# Reading a nanobody interface on a CinA domain

Our starting design is a nanobody (VHH) set against a CinA C-terminal domain-containing protein from Bacillota.

Target: MIKEIVKICGLSKEEILSKLKVFEGFGVDFSVEENCLDATITMTSDASRDVFETVKSRVYNVFEEEVYSASEGSLEEIAARLLRMNNRTLAVGESLTGGEICSRLTSIAGISANFYEGIVCYNRASKVERLGVPKSVLADYGAVSRETAYAMVKGLCKRPVDIALATTGLAGPTGDEGKPVGLVYIAVGGGEFITVFERRFSGSRNEIRTATSNVALFYLIRYLKGDILRL

Starting design: ELQLVESGGGLVQAGGSLTVSCAASGSLSSYKATGWSRQAPGKERELVAEINRNGWTDYADTVKGRFTISRDNAKNTLYLQMNSLKPEDTAMYYCAAGKLFSFEENGYVYWGQGTQVTVSG

Every structure here is computed, and every binding outcome is inferred from those models, not measured. Residues are numbered sequentially along each chain, not by an antibody scheme.

The binder's CDR3 makes most of the contacts, lying across target Tyr60 and the Val67–Ser71 loop and reaching Lys56, Arg81 and Lys225. CDR2 meets target Met85 and Leu224–Gly226, while CDR1 touches target Glu64. We compare each variant with the baseline, the best design so far.

## Trial 1

Problem: In CDR3, Ser102 hydrogen-bonds through its backbone to target Arg81, and Gly107 grazes target Tyr60 and Ala70. Compare the S102M, G107W variant with the baseline: which is predicted to bind more tightly?

Solution: The baseline, by far. The variant has no reliable pose. Either larger side chain might crowd the interface.

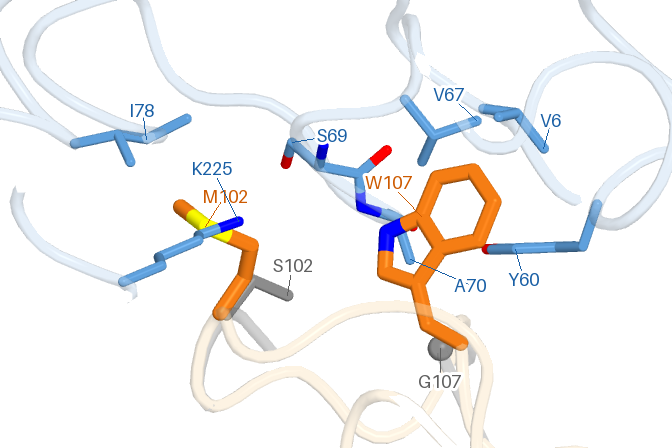
S102M and G107W laid onto the earlier pose, with old side chains gray, new ones orange and target residues, including Tyr60, Ala70 and Lys225, blue. The close-ups each come from a single predicted structure, whose polar contacts are dashed; the text counts only contacts that most of the models share.

## Trial 2

Problem: CDR3's Phe101 rests on target Lys225 and bonds to it through the backbone, while Asn106's backbone bonds to target Lys56. Is predicted binding diminished in the F101Y, N106I variant?

Solution: Yes, severely. The binder cannot be placed with confidence, so no contacts tell us which edit is responsible.

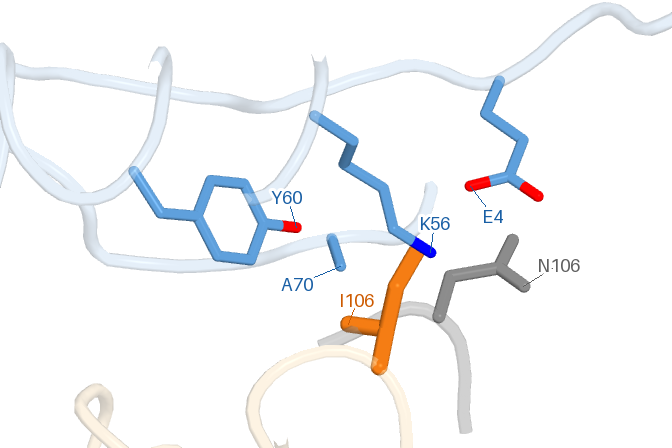
N106I beside target Glu4, Lys56, Tyr60 and Ala70.

## Trial 3

Problem: Ser102 has its backbone bond to target Arg81, and Tyr110, also in CDR3, brushes target Ser57. After S102G and Y110H, is the binder expected to bind more or less avidly?

Solution: More avidly, it seems, and both edits enter the baseline. Gly102 only skims target Arg81 and Lys225, and His110 makes no lasting contact. Binder Leu100 leaves target Tyr60, but binder Glu104 gains a salt bridge to Arg81. Glycine may let the loop settle, though the two edits are not separated.

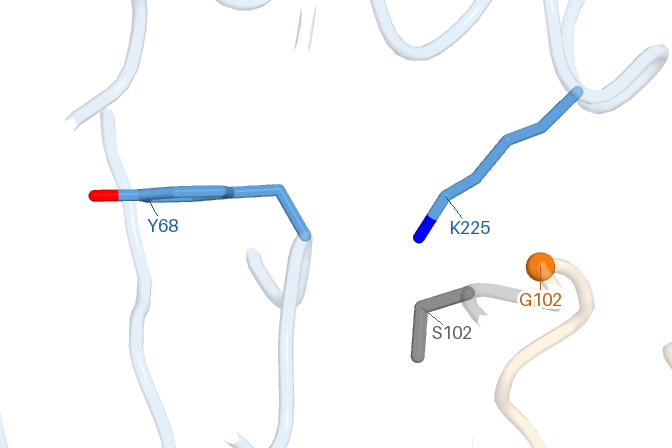
S102G beside target Tyr68 and Lys225.

## Trial 4

Problem: Besides that salt bridge, CDR3's Glu104 hydrogen-bonds to target Ser69 and Ser71 and to the backbone of Ala70 and Ser71. Which has the tighter modelled binding, the E104D variant or the baseline?

Solution: The baseline does. Asp104 keeps the bonds to Ala70 and Ser71 but loses Ser69 and Arg81. Aspartate has the same charge and one less methylene, so reach probably matters. Added CDR3 packing on target Tyr60 and Ala70 does not compensate.

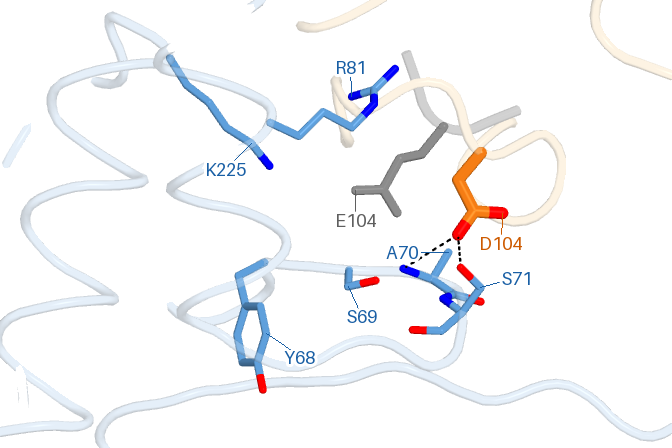
E104D with target Tyr68–Ser71 and Arg81.

## Trial 5

Problem: CDR2's Asn52 bonds to the backbone of target Lys225, while Glu104 holds target Ser69–Ser71 and Arg81. Do N52G and E104V diminish computed binding?

Solution: Yes, greatly, and no dependable pose emerges. Neither replacement offers side-chain hydrogen bonds, so either could be costly.

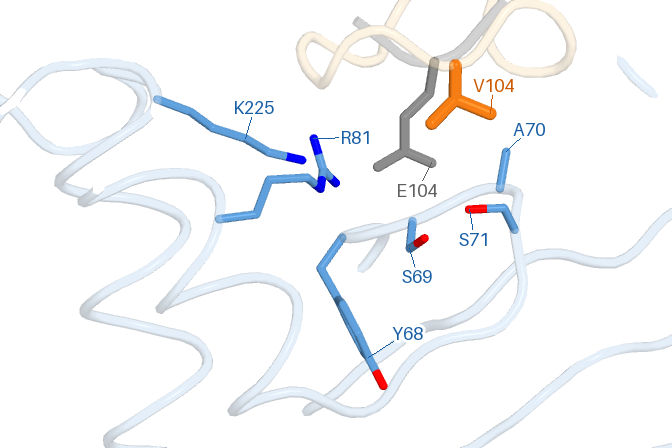
E104V with target Ser69, Ser71 and Arg81.

## Trial 6

Problem: In the baseline, CDR2's Asp58 has only glancing contact with target Met85. After D58N, should we expect more or less avid binding?

Solution: More avid, the prediction suggests, and D58N is carried forward. Asn58 and binder Phe103 now both lie against Met85, although Glu104 loses its bond to target Ser71's backbone and binder Val109 leaves target Ser57. A neutral amide is plausibly easier to bury beside methionine than a charged carboxylate.

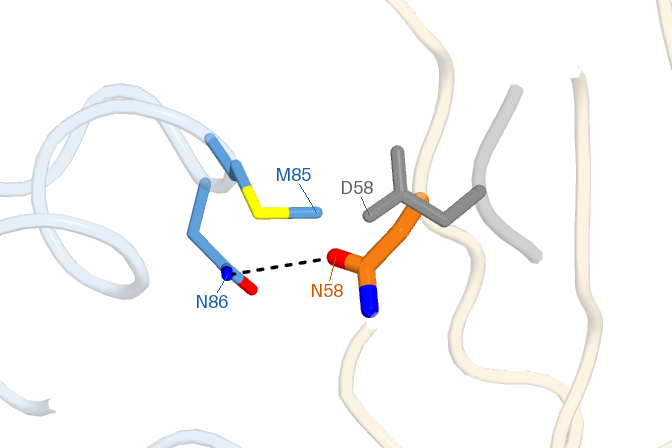
D58N beside target Met85 and Asn86.

## Trial 7

Problem: CDR3's Lys99 leans on target Tyr60 and hydrogen-bonds to target Asn61. Compare K99S with the baseline: which is predicted to hold more tightly?

Solution: Neither; they look about equivalent, and Lys99 stays. Ser99 retains the Tyr60 contact without the hydrogen bond, while binder Lys32 and Val109 pick up target Asp227 and Ser57, respectively. The lost bond may be worth little, or the new contacts may offset it.

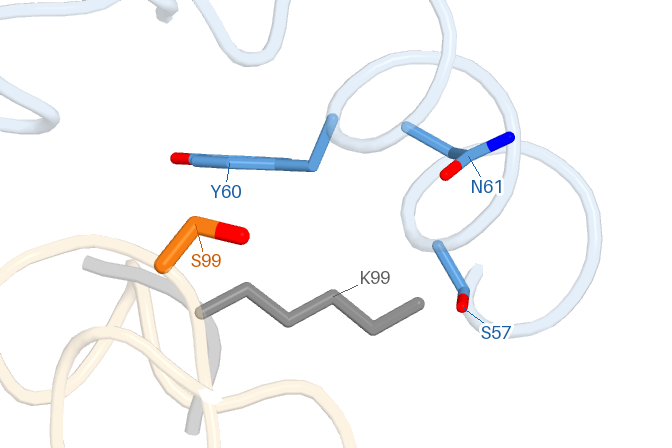
K99S with target Ser57, Tyr60 and Asn61.

## Trial 8

Problem: CDR3's Gly102 now makes a backbone hydrogen bond to target Arg81. Is modelled binding diminished in the G102Q variant?

Solution: Yes, sharply. Gln102 bonds to target Lys225 and the backbone of Tyr68, but the Arg81 bond disappears, as does binder Phe101's backbone bond to Lys225. The side chain probably makes its own contacts at the cost of displacing the loop's main chain.

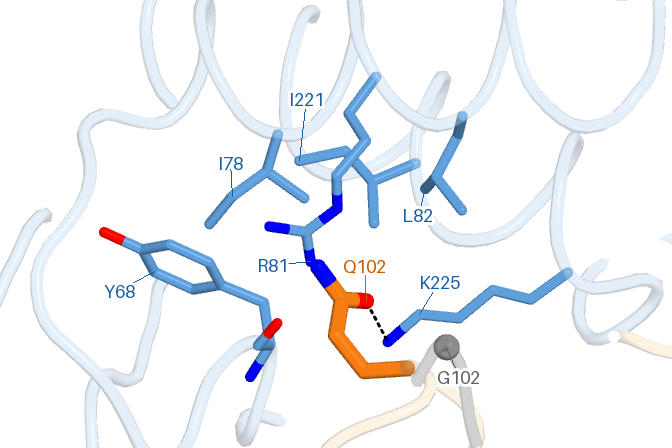
G102Q among target Tyr68, Arg81 and Lys225.

## Trial 9

Problem: CDR2's Trp56 covers target Tyr223–Gly226, and CDR3's Asn106 has its backbone bond to target Lys56. After W56I and N106R, is predicted binding more or less avid?

Solution: More avid, apparently, and both edits join the baseline. Arg106 keeps the Lys56 bond and adds packing and a salt bridge with target Glu4. Ile56 scarcely meets the target, but binder Asn54 and Glu104 gain bonds to the backbones of target Lys225 and Ser71, respectively. Charge pairing, a closer CDR2 fit or both could explain the gain.

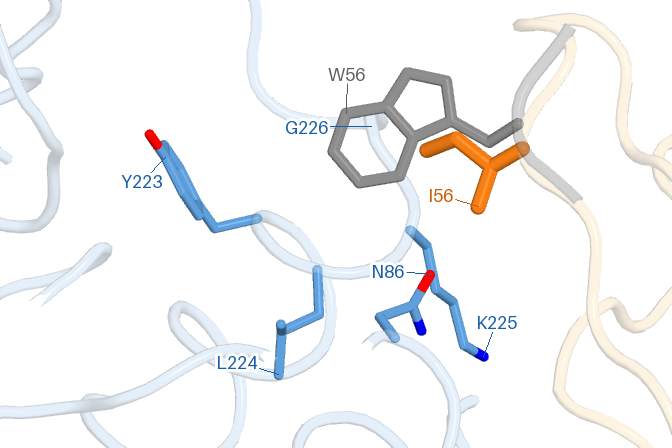
W56I beside target Asn86 and Tyr223–Gly226.

## Trial 10

Problem: Binder Asn52 bonds to target Lys225's backbone, and Arg106 engages target Glu4 and Lys56. Which is expected to bind more tightly, the N52Y, R106H variant or the baseline?

Solution: The baseline, by a wide margin; the variant's placement is uncertain. Tyrosine may be too bulky for asparagine's spot, and the shorter, mostly neutral histidine is a poorer partner for glutamate.

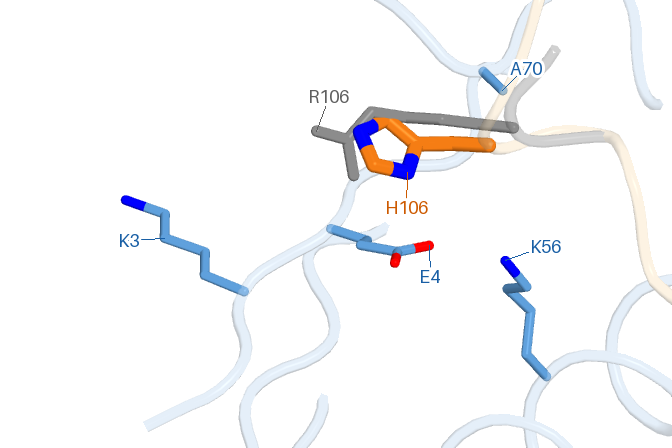
R106H with target Lys3, Glu4 and Lys56.

## Trial 11

Problem: CDR3's Leu100 nestles among target Tyr60 and Val67–Ala70, while Gly107 lightly touches target Tyr60 and Ala70. Is computed binding diminished by L100V with G107R?

Solution: Yes, heavily, leaving no trustworthy pose. Valine may underfill leucine's site, or arginine may not fit where glycine sits.

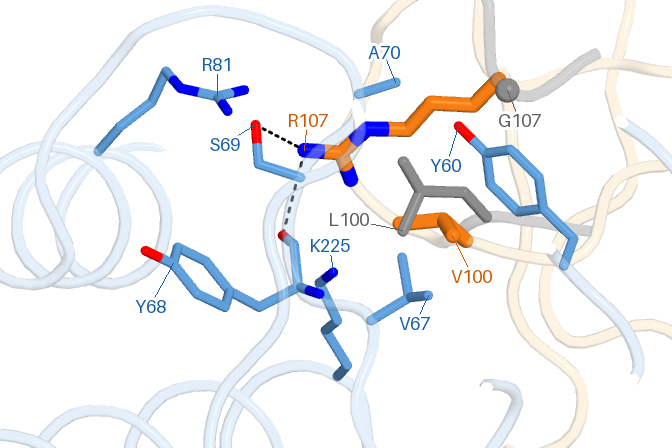
L100V and G107R with target Tyr60 and Val67–Ala70.

## Trial 12

Problem: CDR2's Asn58 rests on target Met85 and now bonds to target Asn86, while Leu100 sits between target Tyr60 and Val67–Ala70. After N58W and L100W, is the binder predicted to bind more or less avidly?

Solution: Far less avidly, it seems. With no credible pose to inspect, we can only suspect that one or both indole rings are too large.

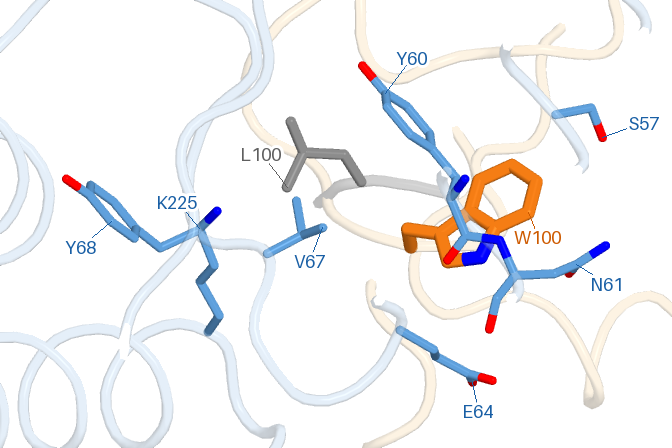
L100W among target Tyr60, Glu64, Val67 and Tyr68.

## Trial 13

Problem: CDR2's Asn54 bonds to the backbone of target Lys225 and Gly226, and Arg106 engages target Glu4 and Lys56. Compare N54R plus R106N with the baseline: which has the tighter modelled binding?

Solution: Neither stands out, so the baseline is kept. Arg54 bonds only to Gly226 and lies against it. Asn106 retains the Lys56 bond but not Glu4, and binder Asn58 loses its bond to target Asn86. The Glu4 salt bridge thus looks dispensable, unless Arg54 makes up for it.

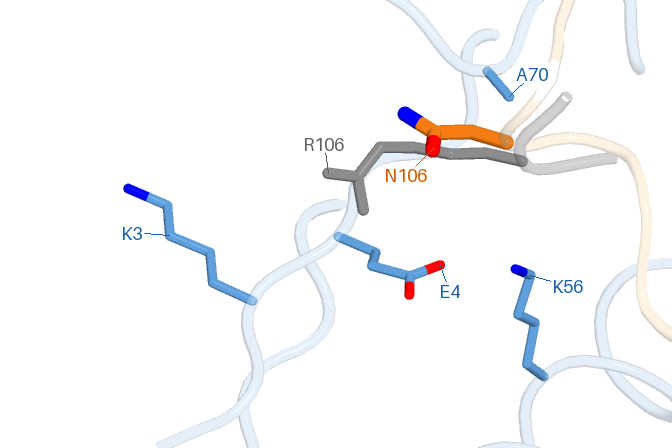
R106N with target Glu4, Lys56 and Ala70.

## Trial 14

Problem: CDR2's Ile56 grazes target Asn86 and Leu224–Gly226, and Gly102's backbone bonds to target Arg81. Is predicted binding diminished in the I56T, G102W variant?

Solution: Yes, greatly. Thr56 has no stable contact. Trp102 presses against target Leu82, Met85, Asn86 and Lys225 and bonds to Leu224's backbone, but gives up Arg81. Binder Asn54 and Asn58 lose their bonds to Lys225 and Asn86, and framework Asp61 loses a salt bridge to target Arg84. Bulk at 102 may be shifting the binder, as G102Q suggests, though I56T could contribute.

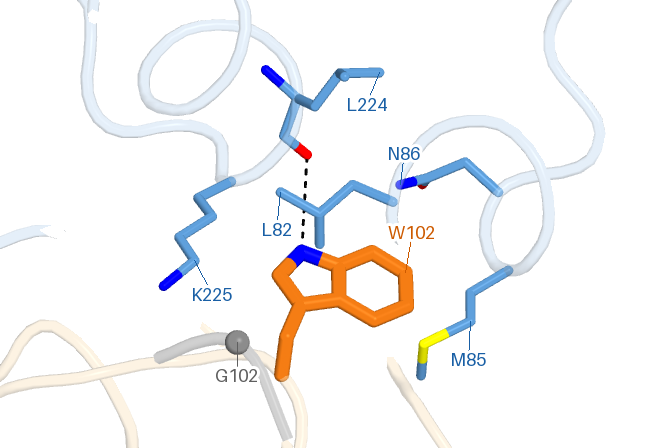
G102W among target Leu82, Met85, Asn86, Leu224 and Lys225.

## What this target wants

The best design of the series carries W56I, D58N, S102G, N106R and Y110H. Its predicted binding is far better than the starting design's, and its interface is modelled with confidence.

Final design: ELQLVESGGGLVQAGGSLTVSCAASGSLSSYKATGWSRQAPGKERELVAEINRNGITNYADTVKGRFTISRDNAKNTLYLQMNSLKPEDTAMYYCAAGKLFGFEERGYVHWGQGTQVTVSG

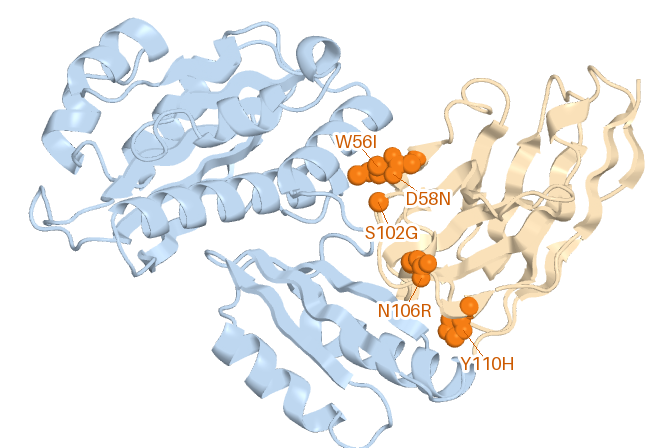
The final complex, with the target pale blue, the binder pale orange and side chains that differ from the start as orange spheres.

The predictions favor an interface carried by CDR3. Leu100 supplies a medium-sized hydrophobic side chain for target Tyr60 and Val67–Ala70, while Phe101 and Phe103 lay aromatic rings against target Lys225 and Met85. Position 104 does best with glutamate, long enough to reach both target Ser69 and Arg81. Glycine is favored at 102, where the backbone makes the bond. Arginine at 106 pairs with target Glu4, although a variant with asparagine there fares similarly, and position 99 tolerates serine.

In CDR2, the predictions favor neutral amides: Asn58 beside target Met85 and Asn86, and Asn52 at target Lys225's backbone. Position 56 does not need a large ring.

They argue against shortening Glu104 or adding bulk at 102, even when that bulk brings new contacts. Replacing binder Asn52, Leu100, Phe101 or Gly107 also looks risky, though that evidence comes only from paired edits.